The starting design is a nanobody directed at a DUF2508 family protein from Enterococcus. Nothing here is measured in a laboratory: both the structures and the effects of each change are computed.

Target sequence: MLNKKNIMGIIQDHQDEIDQLEYELEQARQWCMTESVKSLSNRLSYLRDNQYRYKLQAKAWGLIEKV

Starting nanobody: QVQLVESGGGLVQAGGSLRLSCAASGRTSGINSMGWFRQAPGKEREIVGAILFITRLLYYADSVRGRVTISRDYAQNTVYLQMNSLKPEDTAVYYCAARVLVRISGSSEYEPYEYWGQGTQVTVSS

Predicted complex (target, then binder):
């Protein structure tokens, strides 16, 4: 259940996954793996959108000032 | 601190097969990729192949594609390199390497392979 006690952890969990996938995306780029780059880019976009929505809620609850 | 130990090297006839193992120990939870590299006398070290730990994406260099397979044993933190149809040109010291994720918030900066094993000799005779 999403609440003031857990939302910042969820945001950080998303950030950790984003960071890991960004590493692997850059490696796939260096290896010229075009289809994998496309797939990973889409997955990252989805993760970033989800994290953004959690940040909006955290701002609404007064836990952060900017998204 | 990550320690890598390769094993499985040796002498083999052309057309033969070998399986190399790389056991990782220490603070392994941060490892983001492991790869195999080789260096023949008088030549620069070159990548043989690698596995990315989160996506499980596998890369193989063109010179070995179709002849090698990388696999991972998650329970033992071990990565394998199966080499088939070996050629004298495959003669080299083979190194296992690992890359640990460095936290890079809002950055596209990427780290090279930081940890290396001592290497294992593979010799392919004709």
């Amino acid at each position: 259940m999403l609440n003031k006690k857990n939302i910042m952890g969820i945001i950080q969990d998303h950030q950790d996954e984003i960071d890991q996938l960004e590493y692997e995306l850059e490696q796939a780029r260096q290896w010229c793996m075009t289809e994998s780059v496309k797939s990973l880019s889409n997955r990252l976009s989805y993760l970033r959108d989800n994290q953004y929505r959690y940040k909006l809620q955290a701002k609404a609850w007064g836990l952060i000032e900017k998204v | 601190q990550v320690q890598l130990v390769e094993s499985g090297g040796g002498l083999v006839q052309a057309g033969g097969s070998l399986r190399l193992s790389c056991a990782a120990s220490g603070r392994t939870s941060g490892i983001n990729s492991m790869g195999w590299f080789r260096q023949a006398p008088g030549k620069e070290r070159e990548i043989v192949g690698a596995i990315l730990f989160i996506t499980r994406l596998l890369y193989y260099a063109d010179s070995v594609r179709g002849r090698v397979t990388i696999s991972r044993d998650y329970a033992q933190n071990t990565v394998y390199l199966q080499m088939n149809s070996l050629k004298p040109e495959d003669t080299a010291v083979y190194y296992c390497a690992a890359r640990v994720l460095v936290r890079i918030s809002g950055s596209s900066e990427y780290e090279p392979y930081e940890y290396w094993g001592q290497g294992t000799q593979v010799t392919v005779s004709s």

Residues are numbered sequentially along each chain, not by an antibody scheme. The binder lies against a largely helical surface. In CDR2, the backbone of F53, I54 and T55 hydrogen-bonds to target E24, as does the T55 side chain. Binder I47, A50, L52 and Y59 gather around target W31. From CDR3, R99 hydrogen-bonds to target Q27, L101 rests on target Q20 and Y23, and R103 forms a salt bridge with target D16.

The first mutant is L52F/S105P. Binder L52 lies against target E24, Q27 and W31, while S105 in CDR3 has no lasting contact. Predicted binding is sharply reduced, and no reliable complex emerges. The larger ring may need more room, or proline may bend CDR3 unfavorably; the pair cannot distinguish these explanations.

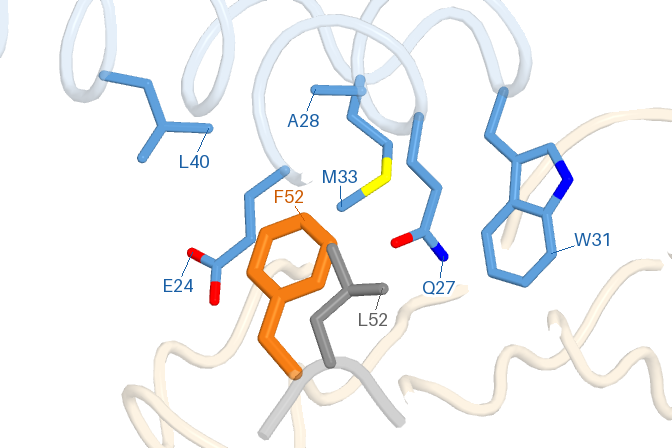
L52F beside target E24, Q27 and W31, with the old side chain gray, the new one orange and target residues blue. Throughout, dashed lines are the polar contacts of just the one model drawn; the text counts only contacts that most of the models share.

Y59R/R99K replaces the tyrosine touching target W31 and M33 and the arginine bonded to target Q27. Predicted affinity decreases steeply, leaving the binder's placement uncertain. Putting a charge in place of a ring at this nonpolar patch is a plausible cause, although lysine's shorter reach could also matter.

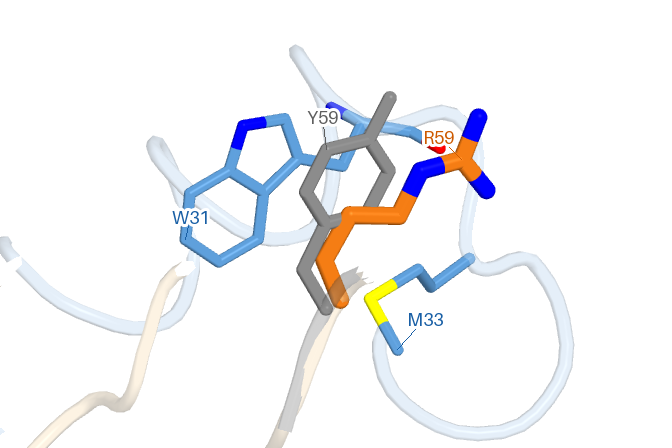
Y59R, overlaid on the earlier pose, with target W31 and M33.

In T55L/L57S, the original threonine bonds to target E24 and touches target L40, and the original leucine rests on target S36. This mutant comes out far behind in the prediction, without a dependable pose. It removes both a hydroxyl that suits the carboxylate and a neighboring nonpolar contact, and either loss could be costly.

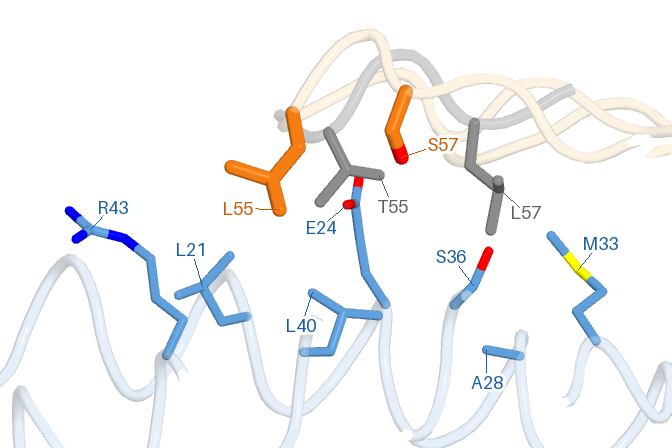
T55L/L57S near target E24, S36 and L40.

R99Q/Y110R alters two CDR3 residues, which contact target Q27 and E26, respectively. Predicted binding is essentially unchanged, and the starting design is retained. Q99 settles against target Y23, while R110 finds no stable partner. Binder L101 gains contact with target D19, and V102 loses its backbone bond to target Y23. This edge of the interface appears able to trade one contact for another.

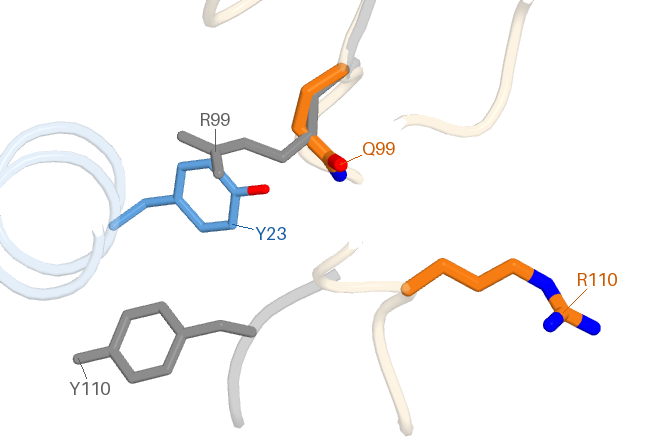
R99Q/Y110R and target Y23, with the old binder overlaid on the new pose.

T55S/R56E shortens the threonine at target E24 and L40 and reverses the charge of a CDR2 residue with no persistent contact. The pair is expected to enhance affinity and becomes the working design. S55 keeps the backbone and side-chain bonds to target E24 but no longer packs against it. Binder N32 gains a bond to that glutamate, while V102 loses its bond to target Y23, and E56 remains unengaged. Removing a methyl may ease the fit, though the charge reversal could contribute.

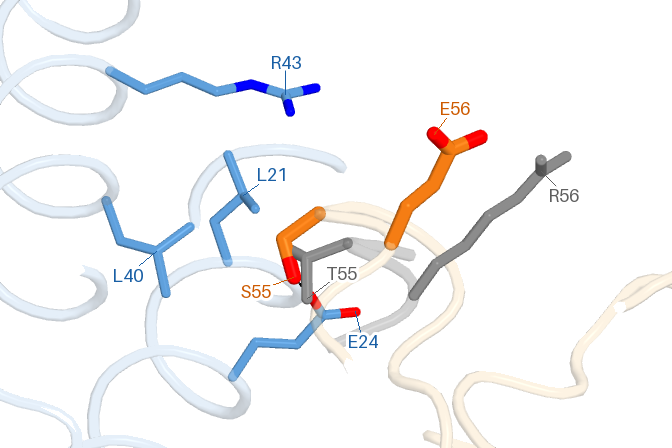
T55S/R56E with target L21, E24, L40 and R43.

Next comes I54T/Y59R. In the working design, I54 touches target Q20, L21 and E24 and bonds through its backbone to target E24 and R43; Y59 covers target W31 and M33. Predicted affinity decreases. T54 gives up the packing on target E24 and the bond to target R43, and R59 reaches only target W31. Binder A50 and L101 also lose contacts. Both replacements are more polar, so poorer nonpolar packing is a likely explanation.

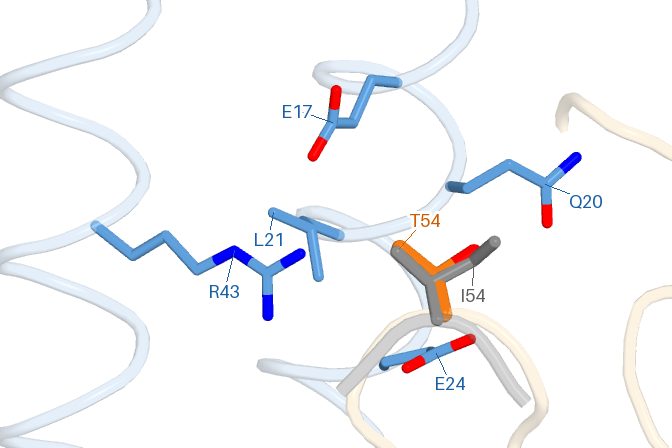
I54T among target Q20, L21, E24 and R43.

S55F/L101F places rings where serine bonds to target E24 and leucine touches target Q20 and Y23. Predicted binding is greatly reduced. The binder shifts, with F55 against target Q20, L21 and E24, and F101 against target Y23, E26, Q27 and Q30. The hydroxyl bond to target E24 disappears, along with the bonds from binder N32 and F53. The new packing apparently cannot repay the damage to this polar network.

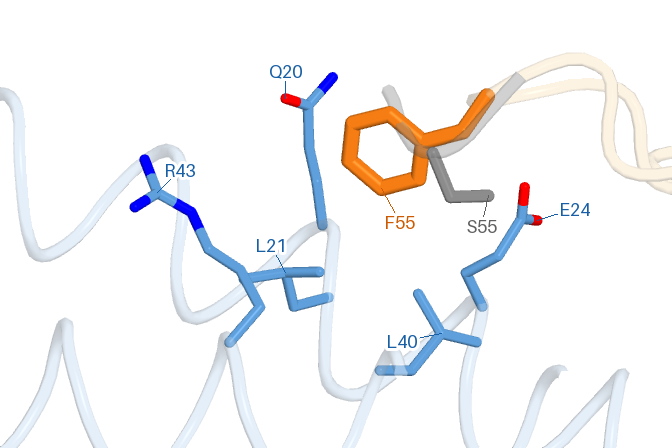
S55F beside target Q20, L21 and E24.

S55T/Y110F restores threonine at the site bonded to target E24 and removes the hydroxyl from a tyrosine that now only grazes target Y23, Q27 and Q30. The mutant comes out behind in the prediction. T55 retains the hydrogen bonds and again presses on target E24, while F110 packs against target Y23, E26, Q27 and Q30. The added contacts do not explain the decline, which is compatible with a preference for serine at 55 but does not establish one.

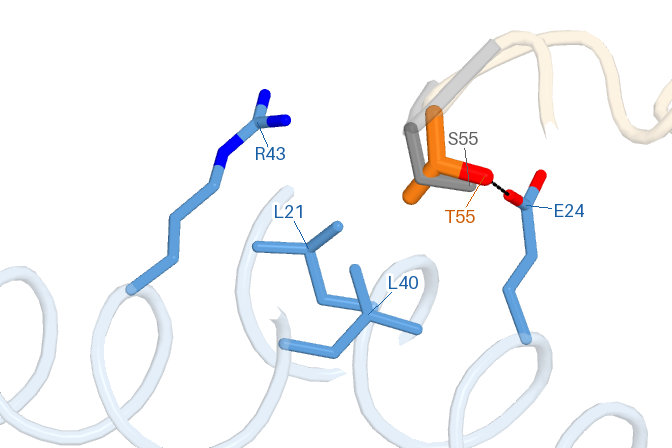
S55T with target E24 and L40.

L52I/I104M rearranges the side chain facing target E24, Q27 and W31 and replaces a CDR3 residue that has no regular partner. A large fall in affinity is predicted, and the complex cannot be placed with confidence. Isoleucine branches next to the backbone and may fit poorly at 52, though an indirect effect of methionine remains possible.

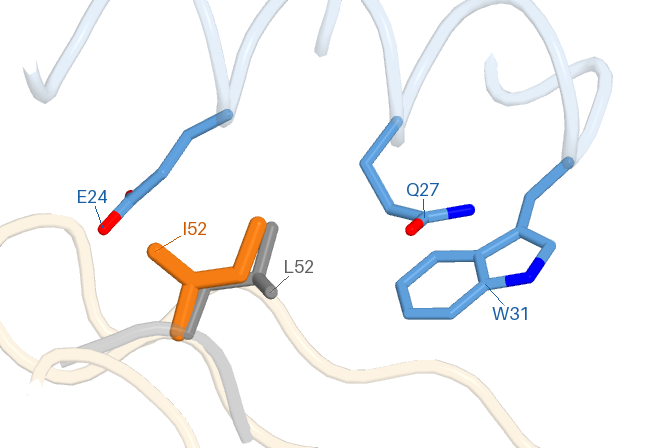
L52I, overlaid on the earlier pose, with target E24, Q27 and W31.

E109S removes a CDR3 charge that just brushes target Y23. Predicted binding is about the same, and the change is not carried forward. Serine makes equally marginal contact, suggesting that this side chain contributes little.

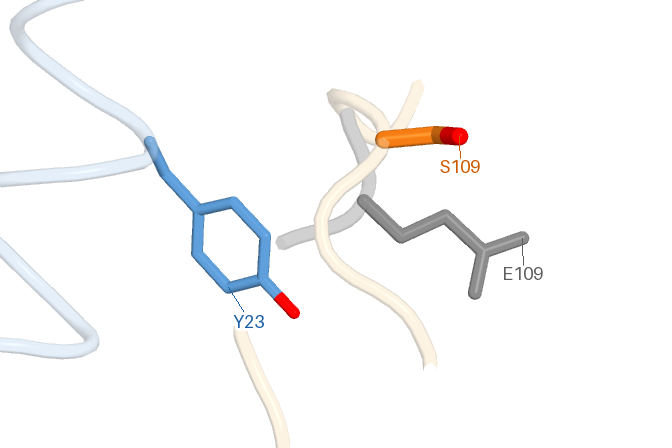
E109S near target Y23.

I54V/L57I makes two conservative changes in CDR2. I54 lies on target Q20, L21 and E24, and L57 now lies on target A28, M33 and S36. Predicted affinity increases, and both changes enter the working design. V54 preserves the packing and the backbone bond to target E24, although the bond to target R43 is lost. I57 exchanges target A28 for L40. These nonpolar shapes may fit the helical surface more closely, but their separate contributions are unknown.

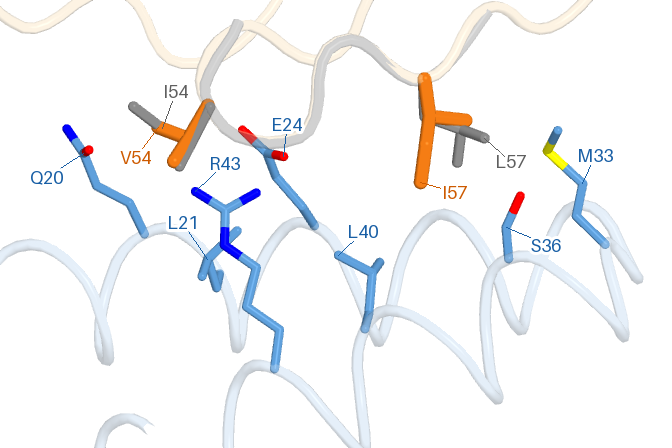
I54V/L57I with target Q20, L21, E24, M33, S36 and L40.

Y59T acts alone on the ring that contacts target W31 and M33. It is expected to reduce affinity severely, and no credible pose remains. Threonine is probably too short to cover the indole and the methionine. This isolated change also makes the loss of tyrosine a stronger suspect in the Y59R mutants.

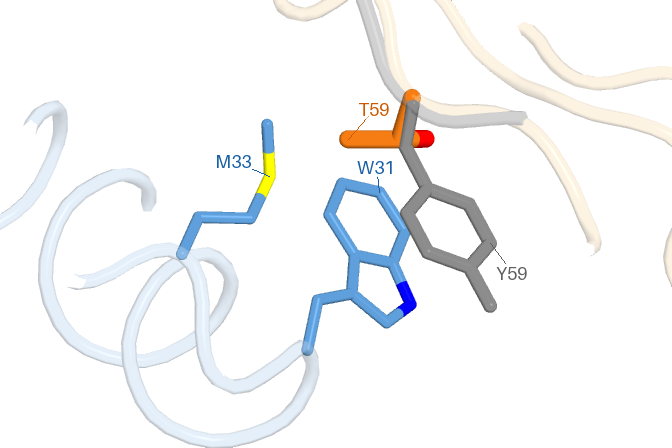
Y59T, overlaid on the earlier pose, with target W31 and M33.

L52G/V54P changes the leucine touching target E24, Q27 and W31 and the valine whose backbone bonds to target E24. Predicted binding drops drastically, with no well-defined complex. Glycine removes the packing side chain, and proline has no amide hydrogen to offer a carboxylate. Either could undermine the loop's hold.

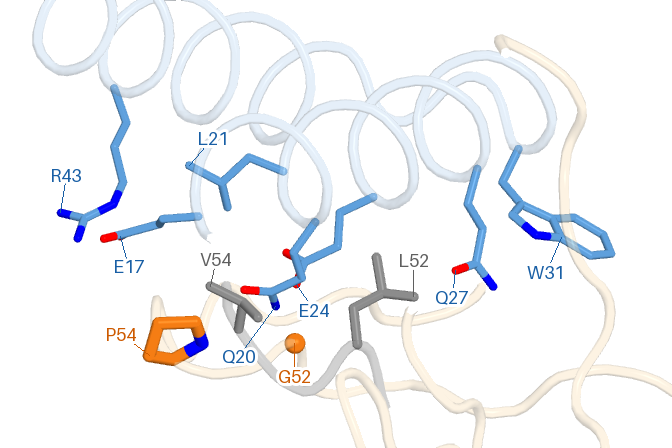
L52G/V54P near target E24, Q27 and W31.

I57L/Y59L puts leucine at two sites: I57 contacts target M33, S36 and L40, and Y59 contacts target W31 and M33. The prediction puts this mutant far behind. The binder moves, carrying L57 to target L21, L40 and R43, and L59 to target S36 and L40. Despite new contacts elsewhere, binder A50 leaves target W31 and N32 loses its bond to target E24. Since earlier designs accommodate L57, the missing ring at 59 is the likelier cause; a nonpolar side chain alone seems insufficient there.

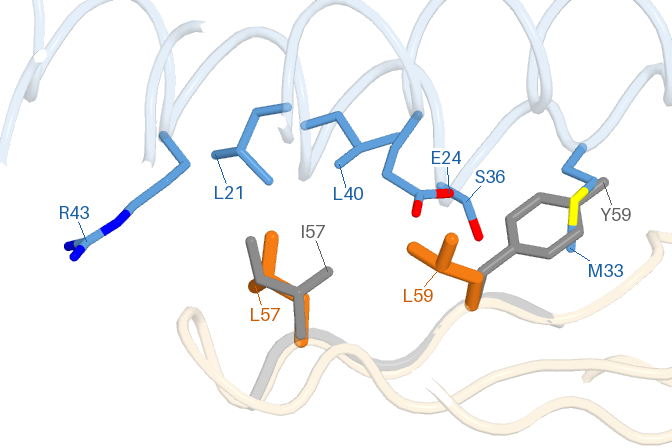
I57L/Y59L with target M33, S36 and L40, the old binder overlaid on the new pose.

L52F now appears by itself, replacing the leucine against target E24, Q27 and W31. Predicted binding is improved, and this mutant becomes the working design. F52 keeps those contacts and adds target A28 and M33, the latter no longer touched by binder I57. Binder N32 moves its hydrogen bond from target E24 to Q20 and packs on target Y23, while R99 gains a bond to that tyrosine's backbone. The ring probably fills the space beside target W31 more completely. The result for L52F/S105P may therefore reflect the proline or the earlier CDR2 sequence.

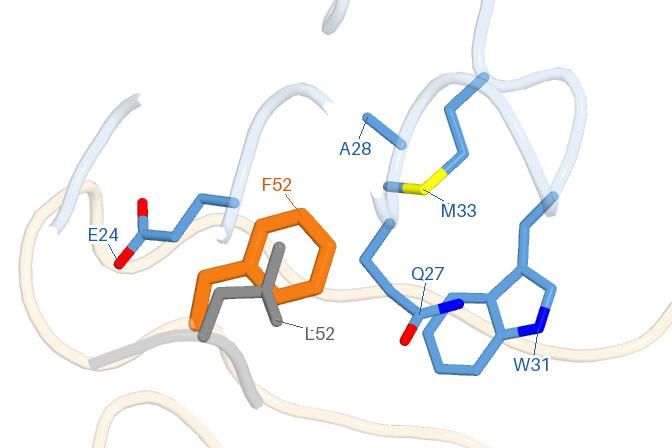
L52F with target E24, Q27, A28, W31 and M33.

S29F/F52L enlarges a CDR1 residue with no sustained contact and replaces the ring spanning target E24, Q27, A28, W31 and M33. Predicted affinity decreases. F29 finds no partner, and L52 falls short of target A28 and M33. Binder N32 regains its bond to target E24, but R99 loses its bond to the target Y23 backbone and a salt bridge with target E26. This largely reverses the preceding contact changes, supporting the value of F52.

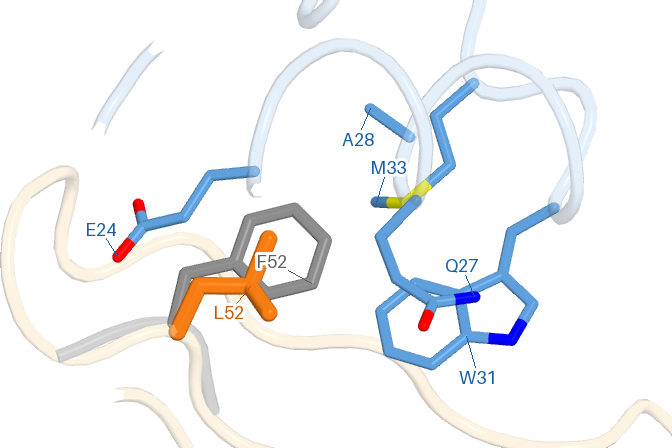
F52L with target E24, Q27, A28, W31 and M33.

L58D introduces a charge at a CDR2 position that only skims target M33. It is expected to reduce affinity, and the leucine stays. Aspartate touches the methionine just as lightly, so the contacts offer no explanation. An effect on the strand that holds binder I57 and Y59 is one possibility.

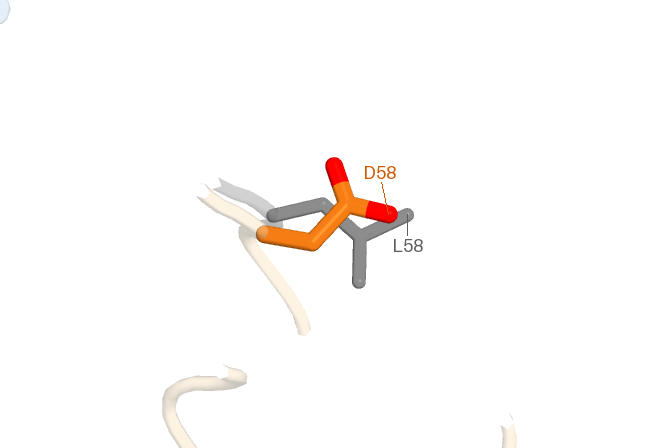
L58D, with no target residue close enough to be drawn.

F52Y/Y59N alters both binder rings that meet target W31 and M33. Predicted binding is much reduced, and the pose is unreliable. Asparagine cannot supply tyrosine's broad face, and the extra hydroxyl at 52 may lack room or a partner. Given the other results at 59, the asparagine could suffice to explain the loss.

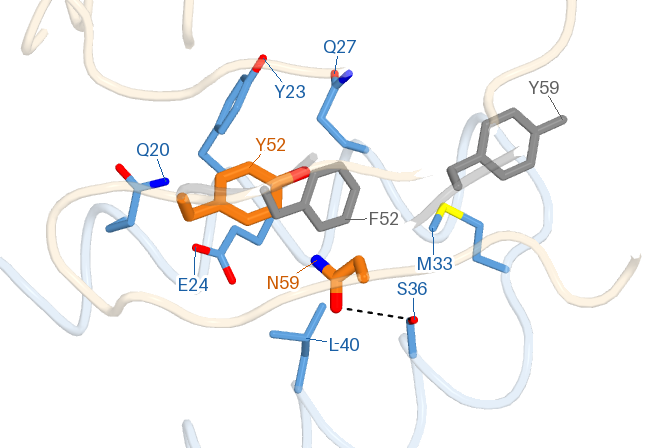
F52Y/Y59N with target residues including E24, Q27 and M33.

S55G removes the side chain from the serine that bonds to target E24 through both hydroxyl and backbone. Predicted affinity decreases sharply, and no trustworthy pose is found. Glycine could still offer the backbone bond, so the lost hydroxyl, perhaps together with greater loop flexibility, is the probable cause.

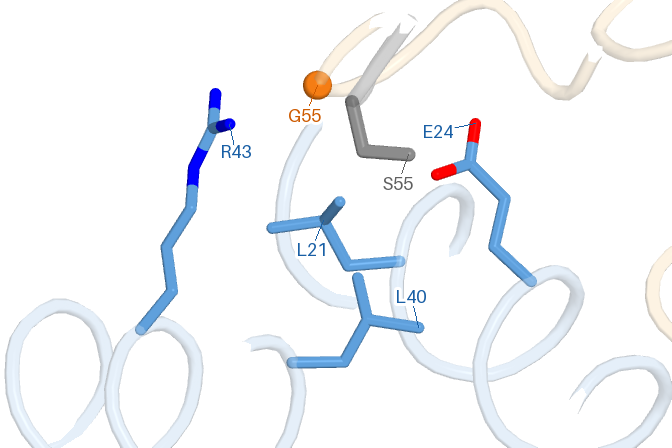
S55G, overlaid on the earlier pose, with target E24, L40 and R43.

The best design carries L52F/I54V/T55S/R56E/L57I, all in CDR2. It comes out far ahead of the start in the prediction, with a confidently modelled interface.

Final nanobody: QVQLVESGGGLVQAGGSLRLSCAASGRTSGINSMGWFRQAPGKEREIVGAIFFVSEILYYADSVRGRVTISRDYAQNTVYLQMNSLKPEDTAVYYCAARVLVRISGSSEYEPYEYWGQGTQVTVSS

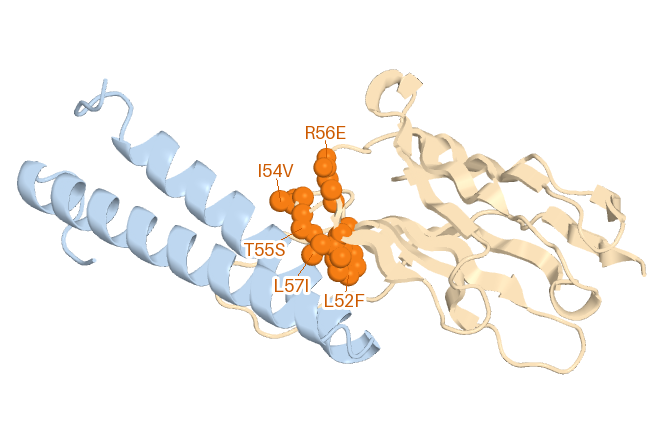
The whole final complex, with the target pale blue, the binder pale orange and the side chains that differ from the start as orange spheres.

For this target, the predictions favor a binder that secures two neighboring features. Target E24 calls for backbone hydrogen bonds from binder positions 53 to 55 and a small hydroxyl side chain at 55, with serine in the best designs. The patch at target W31 and M33 calls for aromatic cover, with phenylalanine at binder position 52 and tyrosine at 59, supported by I47, A50 and Y113 against the tryptophan. Compact nonpolar side chains suit the flanks: binder V54 on target Q20 and L21, and I57 on target S36 and L40.

CDR3 extends the modelled interface, with R99 at target Y23, E26 and Q27, L101 at target D19, Q20 and Y23, and R103 at target D16. It tolerates some changes at 99, 109 and 110, while the role of R103 is untested. The predictions argue most clearly against replacing the ring at 59, stripping the hydroxyl from 55 or placing aspartate at 58. Bulky residues at 55, glycine or isoleucine at 52, and proline at 54 or 105 also warrant caution, although that evidence comes only from paired changes.